# Exploring a minibinder for a bacterial HEPN domain protein

The target is a bacterial RiboL-PSP-HEPN domain-containing protein: MARSDIAPILDRIDALAQEINSFVPLDARSIQFRADLAGLLVVSIVATYESCVKETLMGFAGRHHAQFHLFTQNHFRKLNSRISVSDLYKYARTFDNTTHTKFGVLMNKRKKKLQNYVGKDFTAAYEQLLNWRHDFAHAGVRHTTVEEALKTHRLAKWVLLTFDDAFC

The starting binder has 84 residues: MAKKFKFNLSSDEIMEFLEELAAKFPETKNPILDYFIDVAKDQLKSDDGSDSFSDTFDALLKFIAKYPDLGAIIQKILKKIVKR

Backbone model:
Amino acid sequence: MARSDIAPILDRIDALAQEINSFVPLDARSIQFRADLAGLLVVSIVATYESCVKETLMGFAGRHHAQFHLFTQNHFRKLNSRISVSDLYKYARTFDNTTHTKFGVLMNKRKKKLQNYVGKDFTAAYEQLLNWRHDFAHAGVRHTTVEEALKTHRLAKWVLLTFDDAFC
Amino acid sequence: MAKKFKFNLSSDEIMEFLEELAAKFPETKNPILDYFIDVAKDQLKSDDGSDSFSDTFDALLKFIAKYPDLGAIIQKILKKIVKR
């Protein structure tokens, strides 16, 4: 069964990047204001990622049976802050070892491909966004820029796309 | 430990606050703030008890603290909503 539902959600962030890149601040206050919004941007991106995880789990459950959808909804109601790569492996195992193994195989394959083509690690990028959100939400500490957050998202989203594929 | 802002409003009052905030910011035309408000509204509409909305709202309050002009607008909105 092909996934479809998280790609539009993630595409919204990519479309937002186009809007942000077309905005050119003209004075020092506008430049500083945009820079200070990086924390809110990271919080928004990670909140979107939490919705993607829920959508993958709910979509899989709903494809199988309506009662399973309800059980999955109730079981994963409070997962929002727990979407680390380790958490995603645990969620995949909740269904069976086949889903967990498939996730691992796909993650390793795509990680090697990305490493070979651009020398980047998309799992590290994913965890970095989670850490930036945590630091900003709890301590008000901004560790990134708008531009860096968007670049990091372009890599990090592959964790979610790979997780969704494991449920196909 | 960093100072934590406390906020004691109902879900309906928070939704009204977010909508008033969106209405007050159209002159700045900021796609990041628009996205953030949309995300916050979506989180608020989901099942409550989520730590994610509390973290999202705390992030907004920390951002506001850096901009006194925004703080004044926000205090006016909050006074109107809470009927202090």
């Amino acid at each position: 069964m092909a996934r479809s539902d998280i790609a539009p959600i993630l595409d919204r962030i990519d479309a937002l990047a186009q809007e942000i890149n077309s905005f050119v601040p003209l004075d020092a206050r506008s430049i500083q204001f945009r820079a200070d919004l990086a924390g809110l941007l990271v919080v928004s991106i990670v909140a979107t990622y939490e919705s993607c995880v829920k959508e993958t789990l709910m979509g899989f459950a709903g494809r199988h049976h309506a009662q399973f959808h309800l059980f999955t909804q109730n079981h994963f109601r409070k997962l929002n802050s727990r979407i680390s790569v380790s958490d995603l492996y645990k969620y995949a195992r909740t269904f069976d070892n086949t889903t967990h193994t498939k996730f691992g195989v796909l993650m390793n394959k795509r990680k090697k491909k990305l490493q070979n083509y651009v020398g980047k690690d998309f799992t590290a990028a994913y965890e970095q966004l989670l850490n930036w959100r945590h630091d900003f939400a709890h301590a008000g500490v901004r560790h990134t820029t708008v531009e860096e957050a968007l670049k990091t998202h372009r890599l990090a989203k592959w964790v979610l796309l790979t997780f969704d594929d494991a449920f196909c | 430990m960093a100072k934590k802002f406390k906020f004691n409003l109902s879900s309906d009052e928070i939704m009204e606050f977010l909508e008033e905030l969106a209405a007050k910011f159209p002159e700045t035309k900021n796609p990041i703030l628009d996205y953030f408000i949309d995300v916050a509204k979506d989180q608020l509409k989901s099942d409550d008890g989520s730590d994610s909305f509390s973290d999202t709202f705390d992030a907004l309050l920390k951002f506001i603290a850096k901009y006194p002009d925004l703080g004044a607008i926000i205090q006016k909105i909050l006074k109107k909503i809470v009927k202090r």

The site is largely helical, with a hydrophobic stretch including the target's I20, F33, L37, L40, L41 and V43, bordered by charged residues such as R29, D36 and R133. The binder meets it mainly through helices 2 and 3 and the loop that follows.

All structures and binding outcomes here are computed, not measured. Each variant is built from and compared with the working design, the best so far.

## Y67->D

How does Y67->D stack up against the working design? It is predicted to fall behind. The binder's loop residue Y67 lies against the target's F33 and D36 and hydrogen-bonds to D36. Aspartate keeps neither contact, probably because it lacks the ring and shares D36's charge. Y67 stays.

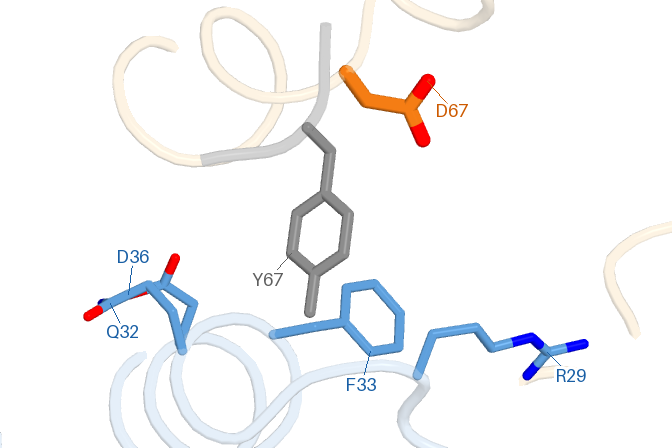
Y67->D near the target's F33 and D36, with the old side chain gray, the new one orange and target residues blue. These views use one predicted model apiece and draw its polar contacts as dashes; some don't hold up in repeat predictions, and the text doesn't count them.

## K62->R

Should we expect K62->R to boost binding? No, little change is predicted. The binder's K62, in helix 3, hydrogen-bonds to the backbone of the target's A137. Arginine keeps that bond and adds one to F136's backbone, but loses contact with A139. Either positive side chain seems to serve, and K62 stays.

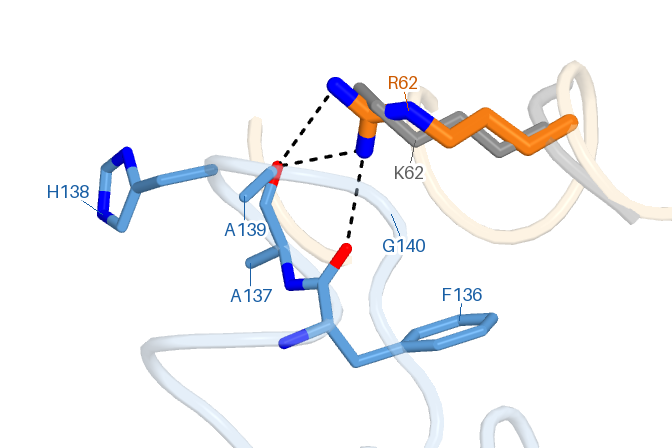
K62->R beside target residues F136 to G140.

## D55->E and A59->L

Is D55->E with A59->L an upgrade or a downgrade? The models call it an upgrade. In binder helix 3, D55 rests against the target's A137, whereas the longer glutamate forms a salt bridge with R133. Leucine trades alanine's contact with the target's F136 for V43 and A137, plausibly filling this hydrophobic patch better. Neither mutation can be credited alone, and both enter the working design.

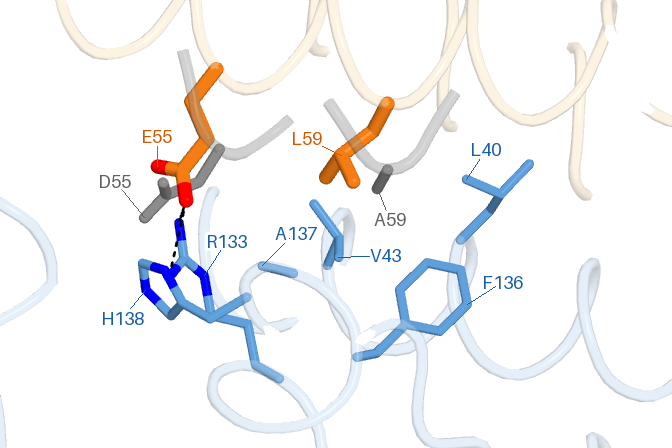
D55->E and A59->L with the target's V43, R133, F136 and A137.

## T56->D

Is T56->D better, worse or the same? It is predicted to be far worse, with no reliable bound arrangement. The binder's T56, in helix 3, now makes no lasting target contact, though it touched V43 in the starting design. A charge may be costly so near that hydrophobic surface. T56 stays.

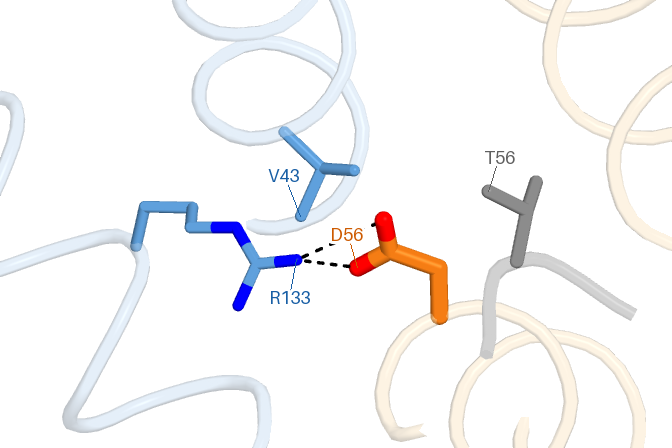
T56->D near the target's V43 and R133.

## Y67->M

What does Y67->M do to binding? Predicted binding drops sharply, and the model cannot place the binder with confidence. In the working design, Y67 lies against the target's F33 and hydrogen-bonds to both its backbone and D36. Methionine is hydrophobic but lacks the ring and hydroxyl, which probably explains the loss. The mutation is dropped.

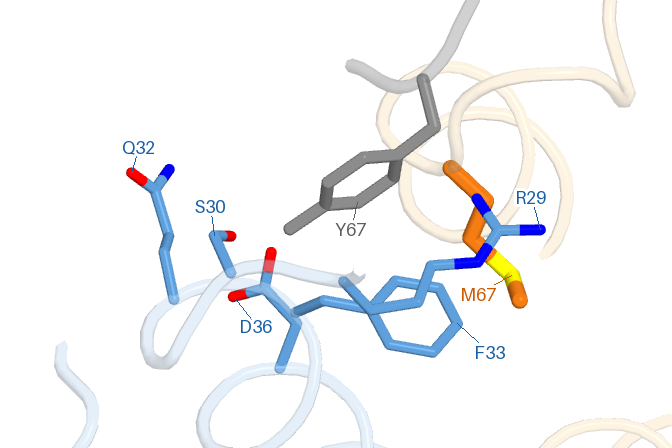
Y67->M, overlaid on the earlier design's pose, near the target's F33 and D36.

## Y67->K

Does Y67->K hold onto the target as well as before? No, the predicted hold is much weaker, and the placement is uncertain. Lysine could in principle pair with the target's D36, but a flexible charged chain apparently cannot replace tyrosine's ring against F33 and its hydrogen bonds. Y67 remains.

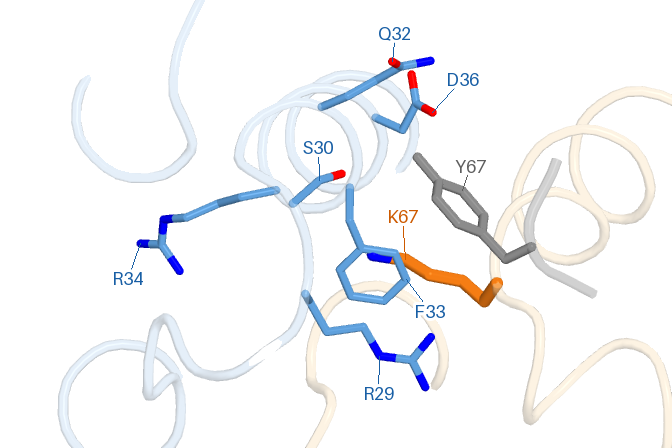
Y67->K, overlaid on the earlier design's pose, near the target's F33 and D36.

## F36->W and Q43->F

Where do F36->W and Q43->F leave the design? They leave it far behind in the predictions, without a dependable pose. In binder helix 2, F36 sits against the target's L40 and V43, while Q43 grazes A47. Larger rings may crowd the interface, but either mutation could be responsible. Neither is kept.

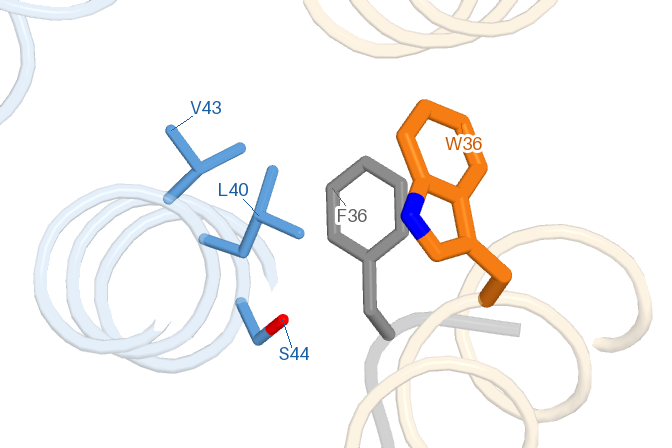
F36->W, overlaid on the earlier design's pose, with the target's L40, V43 and S44.

## L33->A and D51->E

Should L33->A with D51->E boost binding? No, expect a decline. Alanine in binder helix 2 loses leucine's hydrophobic contact with the target's L37. In helix 3, glutamate gives up aspartate's salt bridge with the target's K78 and only brushes N80. Either loss could matter, and both mutations are dropped.

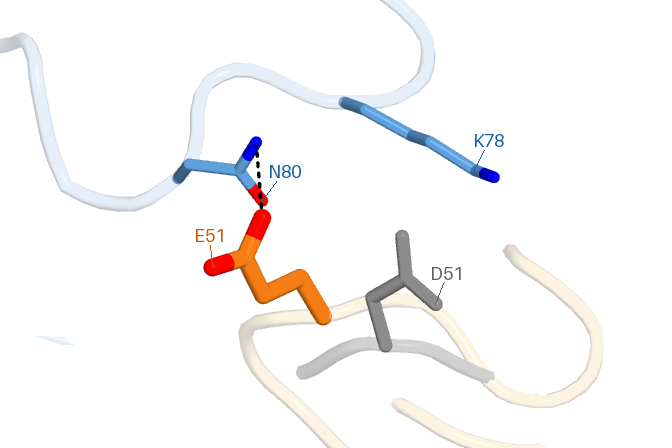
D51->E near the target's K78 and N80.

## D38->I and V39->P

Are D38->I and V39->P an upgrade or a downgrade? Together they are a large predicted downgrade, with no trustworthy complex. The binder's D38 has no persistent target contact here, while V39 rests on the target's S44. Proline lacks a backbone amide hydrogen and may disrupt helix 2, though the pair does not isolate that effect. Neither is kept.

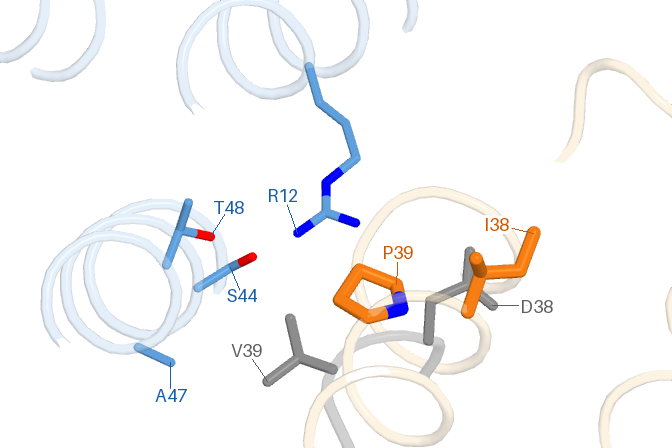
D38->I and V39->P with the target's R12, S44, A47 and T48.

## K29->R and L59->P

Is K29->R with L59->P better, worse or the same? It is worse in the models. At binder loop position 29, both side chains just skim the target's F23. Proline at 59 keeps the contact with the target's A137 but loses V43, and may strain helix 3. That makes it the likelier cause, though it is not tested alone. Both are dropped.

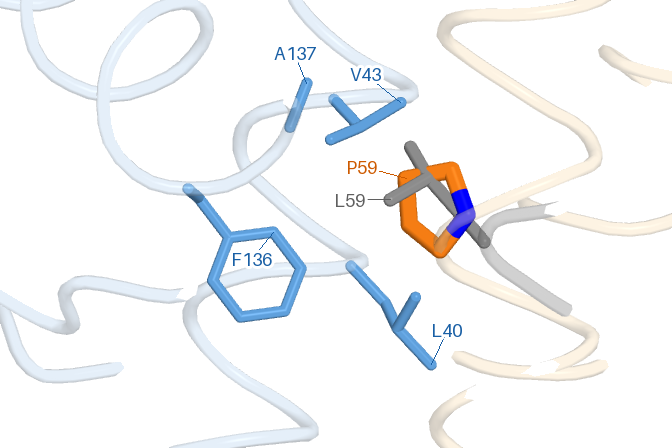
L59->P near the target's V43, F136 and A137.

## N30->S

What is the consequence of N30->S? Predicted binding is essentially unaltered. The binder's loop residue N30 contacts the target's F23 and L37, whereas the smaller serine only grazes L37. The binder's I32 gains contact with L40 and its D38 pairs with R12, perhaps compensating. N30 stays.

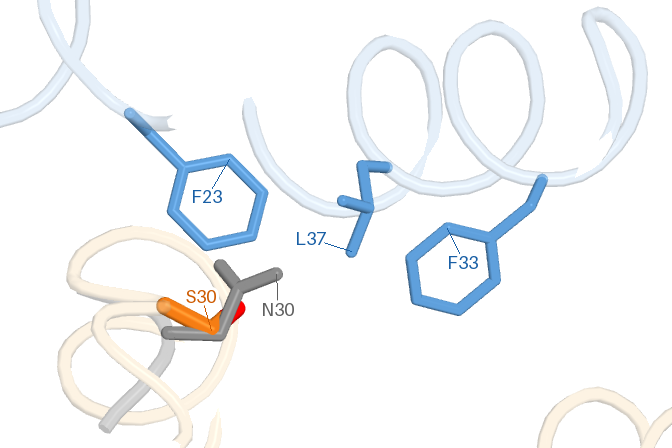
N30->S with the target's F23, F33 and L37.

## D48->F and Y67->F

With D48->F and Y67->F, does the binder hold on as well? No, it is predicted to hold far less well, and no convincing pose emerges. The binder's loop residue D48 lies against the target's R77, and phenylalanine removes a complementary charge there. At 67, the ring survives but the hydrogen-bonding hydroxyl goes. Either change could be to blame, and neither is kept.

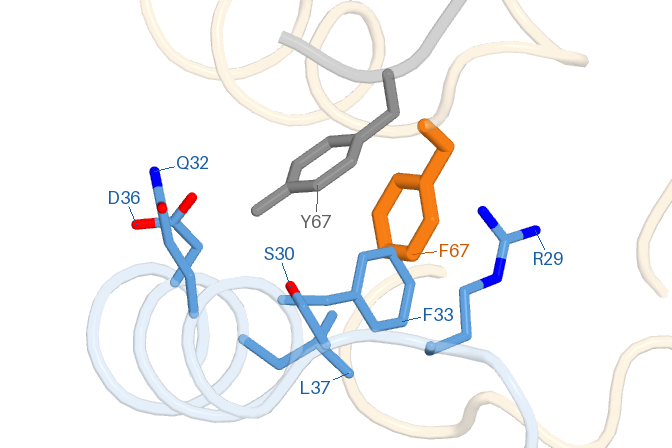
Y67->F, overlaid on the earlier design's pose, near the target's F33, D36 and L37.

## K83->N

How does K83->N compare with the working design? The prediction is roughly level. This position ends binder helix 4, and neither side chain engages the target, which fits the lack of effect. K83 stays.

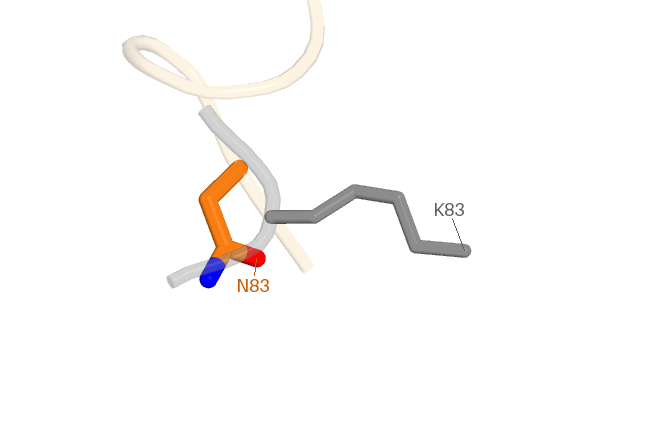
K83->N, with no target residue close enough to show.

## I74->A

Should we expect I74->A to boost binding? Yes, a boost is predicted. Neither isoleucine nor alanine at this helix 4 position makes lasting contact with the target, so the contacts do not explain the gain. A smaller side chain might let the binder's helices settle differently. A74 joins the working design.

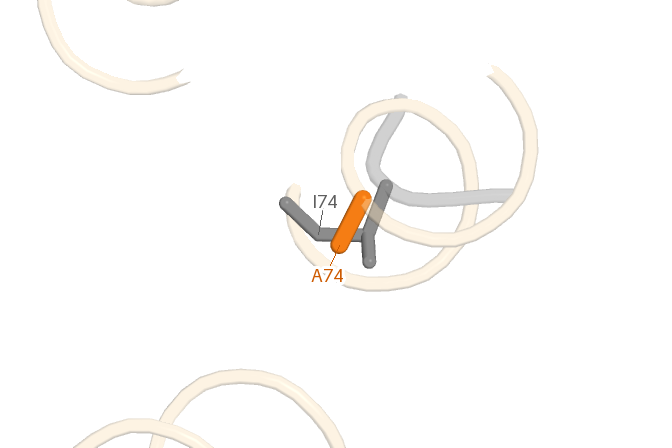
I74->A, with no target residue near enough to draw.

## S52->R

Is S52->R an upgrade or a downgrade? Neither; the models suggest a sideways move. The binder's S52, in helix 3, lightly touches the target's E50 and N80. Arginine forms a salt bridge with E50 and lies against N80, but also approaches the positive R133. Attraction and repulsion may cancel, and S52 stays.

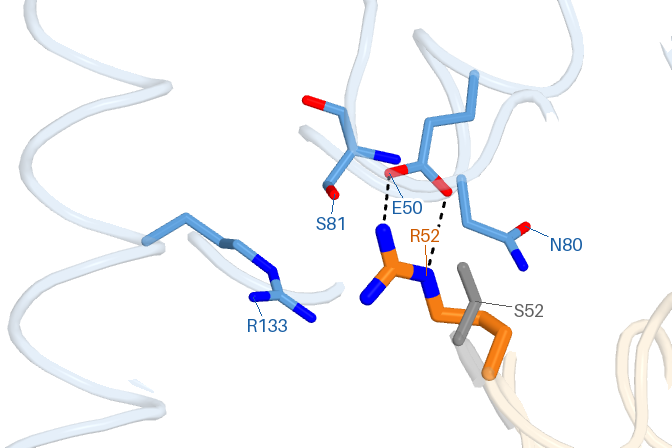
S52->R among the target's E50, N80 and R133.

## D34->Q

Is D34->Q better, worse or the same? It is predicted to be worse. D34, in binder helix 2, has no regular target contact, and glutamine only brushes the target's R12. The pose shifts, however: despite some new contacts, the binder's P31 leaves I20 and F23, and I32 leaves L37. Those hydrophobic losses may explain the decline, though the shift's cause is unclear. D34 stays.

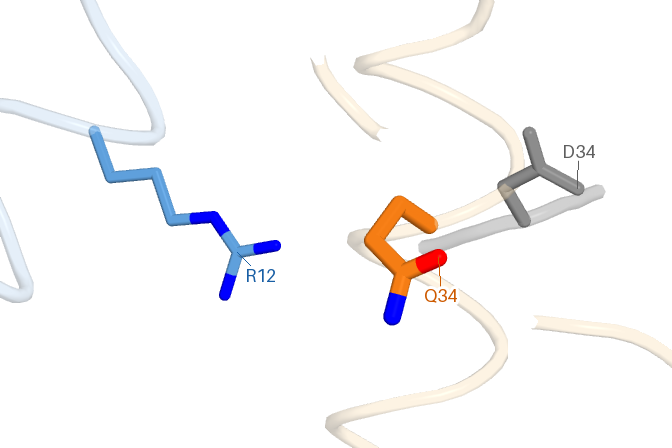
D34->Q near the target's R12.

## T28->K and D69->E

What do T28->K and D69->E do to binding? They reduce it in the predictions. Binder loop position 28 stays clear of the target either way. In helix 4, D69 forms a salt bridge with the target's R29, whereas glutamate touches L26 and approaches the negative D27. The binder's P31 and I32 also lose hydrophobic contacts. The poorer charge pairing is a plausible cause, but is not isolated. Both are dropped.

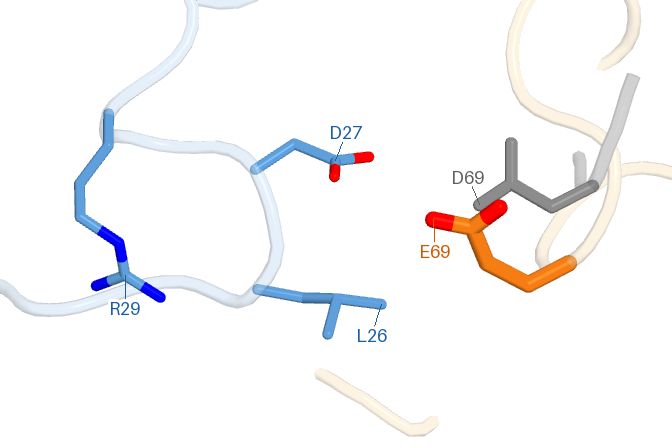
D69->E with the target's L26, D27 and R29.

## F7->M and T56->D

Does F7->M with T56->D hold on as well as before? No, predicted binding is far weaker, with no dependable placement. Neither the binder's loop residue F7 nor T56 maintains a target contact. T56->D alone caused a similar collapse earlier, so it probably suffices here, leaving the effect of F7->M unknown. Neither is kept.

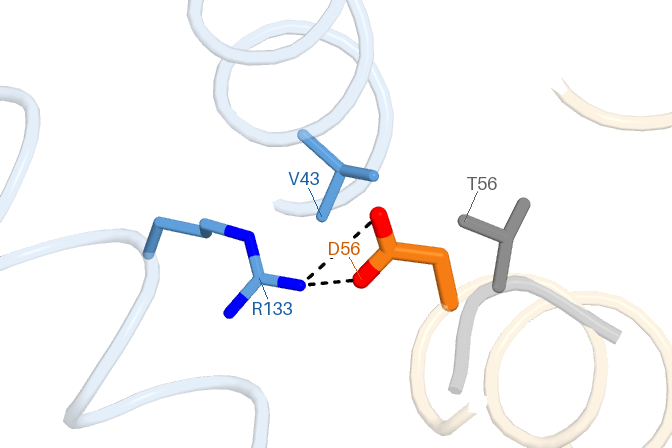
T56->D beside the target's V43 and R133.

## What this target wants from a binder

The best design overall carries D55->E, A59->L and I74->A. It has a confidently modelled interface and is predicted to bind better than the start: MAKKFKFNLSSDEIMEFLEELAAKFPETKNPILDYFIDVAKDQLKSDDGSDSFSETFDLLLKFIAKYPDLGAIAQKILKKIVKR

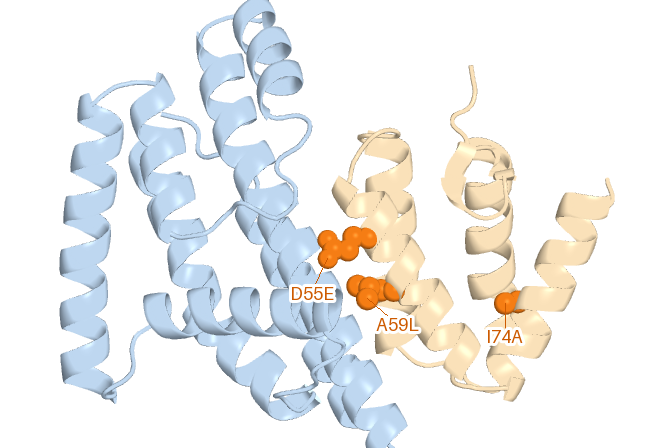
The final complex, with the target pale blue, the binder pale orange and side chains that differ from the start as orange spheres.

The predictions favor a hydrophobic center. In binder helix 2, P31, I32, L33, Y35 and F36 cover the target's I20, F23, L37, L40, L41 and V43, while Y35 also hydrogen-bonds to S44 and T48. In helix 3, L59 meets the target's V43 and A137, and F63 spans F33, L37 and L40. Binder position 67 favors tyrosine, with a ring for the target's F33 and a hydroxyl for D36.

Around the edge, the models favor complementary charges: the binder's E55 with the target's R133, K66 with D36, and D69 with R29. Alanine is favored over isoleucine at binder position 74, while positions 30, 52, 62 and 83 tolerate the substitutions tried.

The predictions argue against replacing the binder's Y67, placing aspartate at 56 or glutamine at 34. Less certainly, since these changes come in pairs, they discourage prolines at 39 and 59, larger rings at 36 and 43, shrinking L33, and lengthening D51 or D69.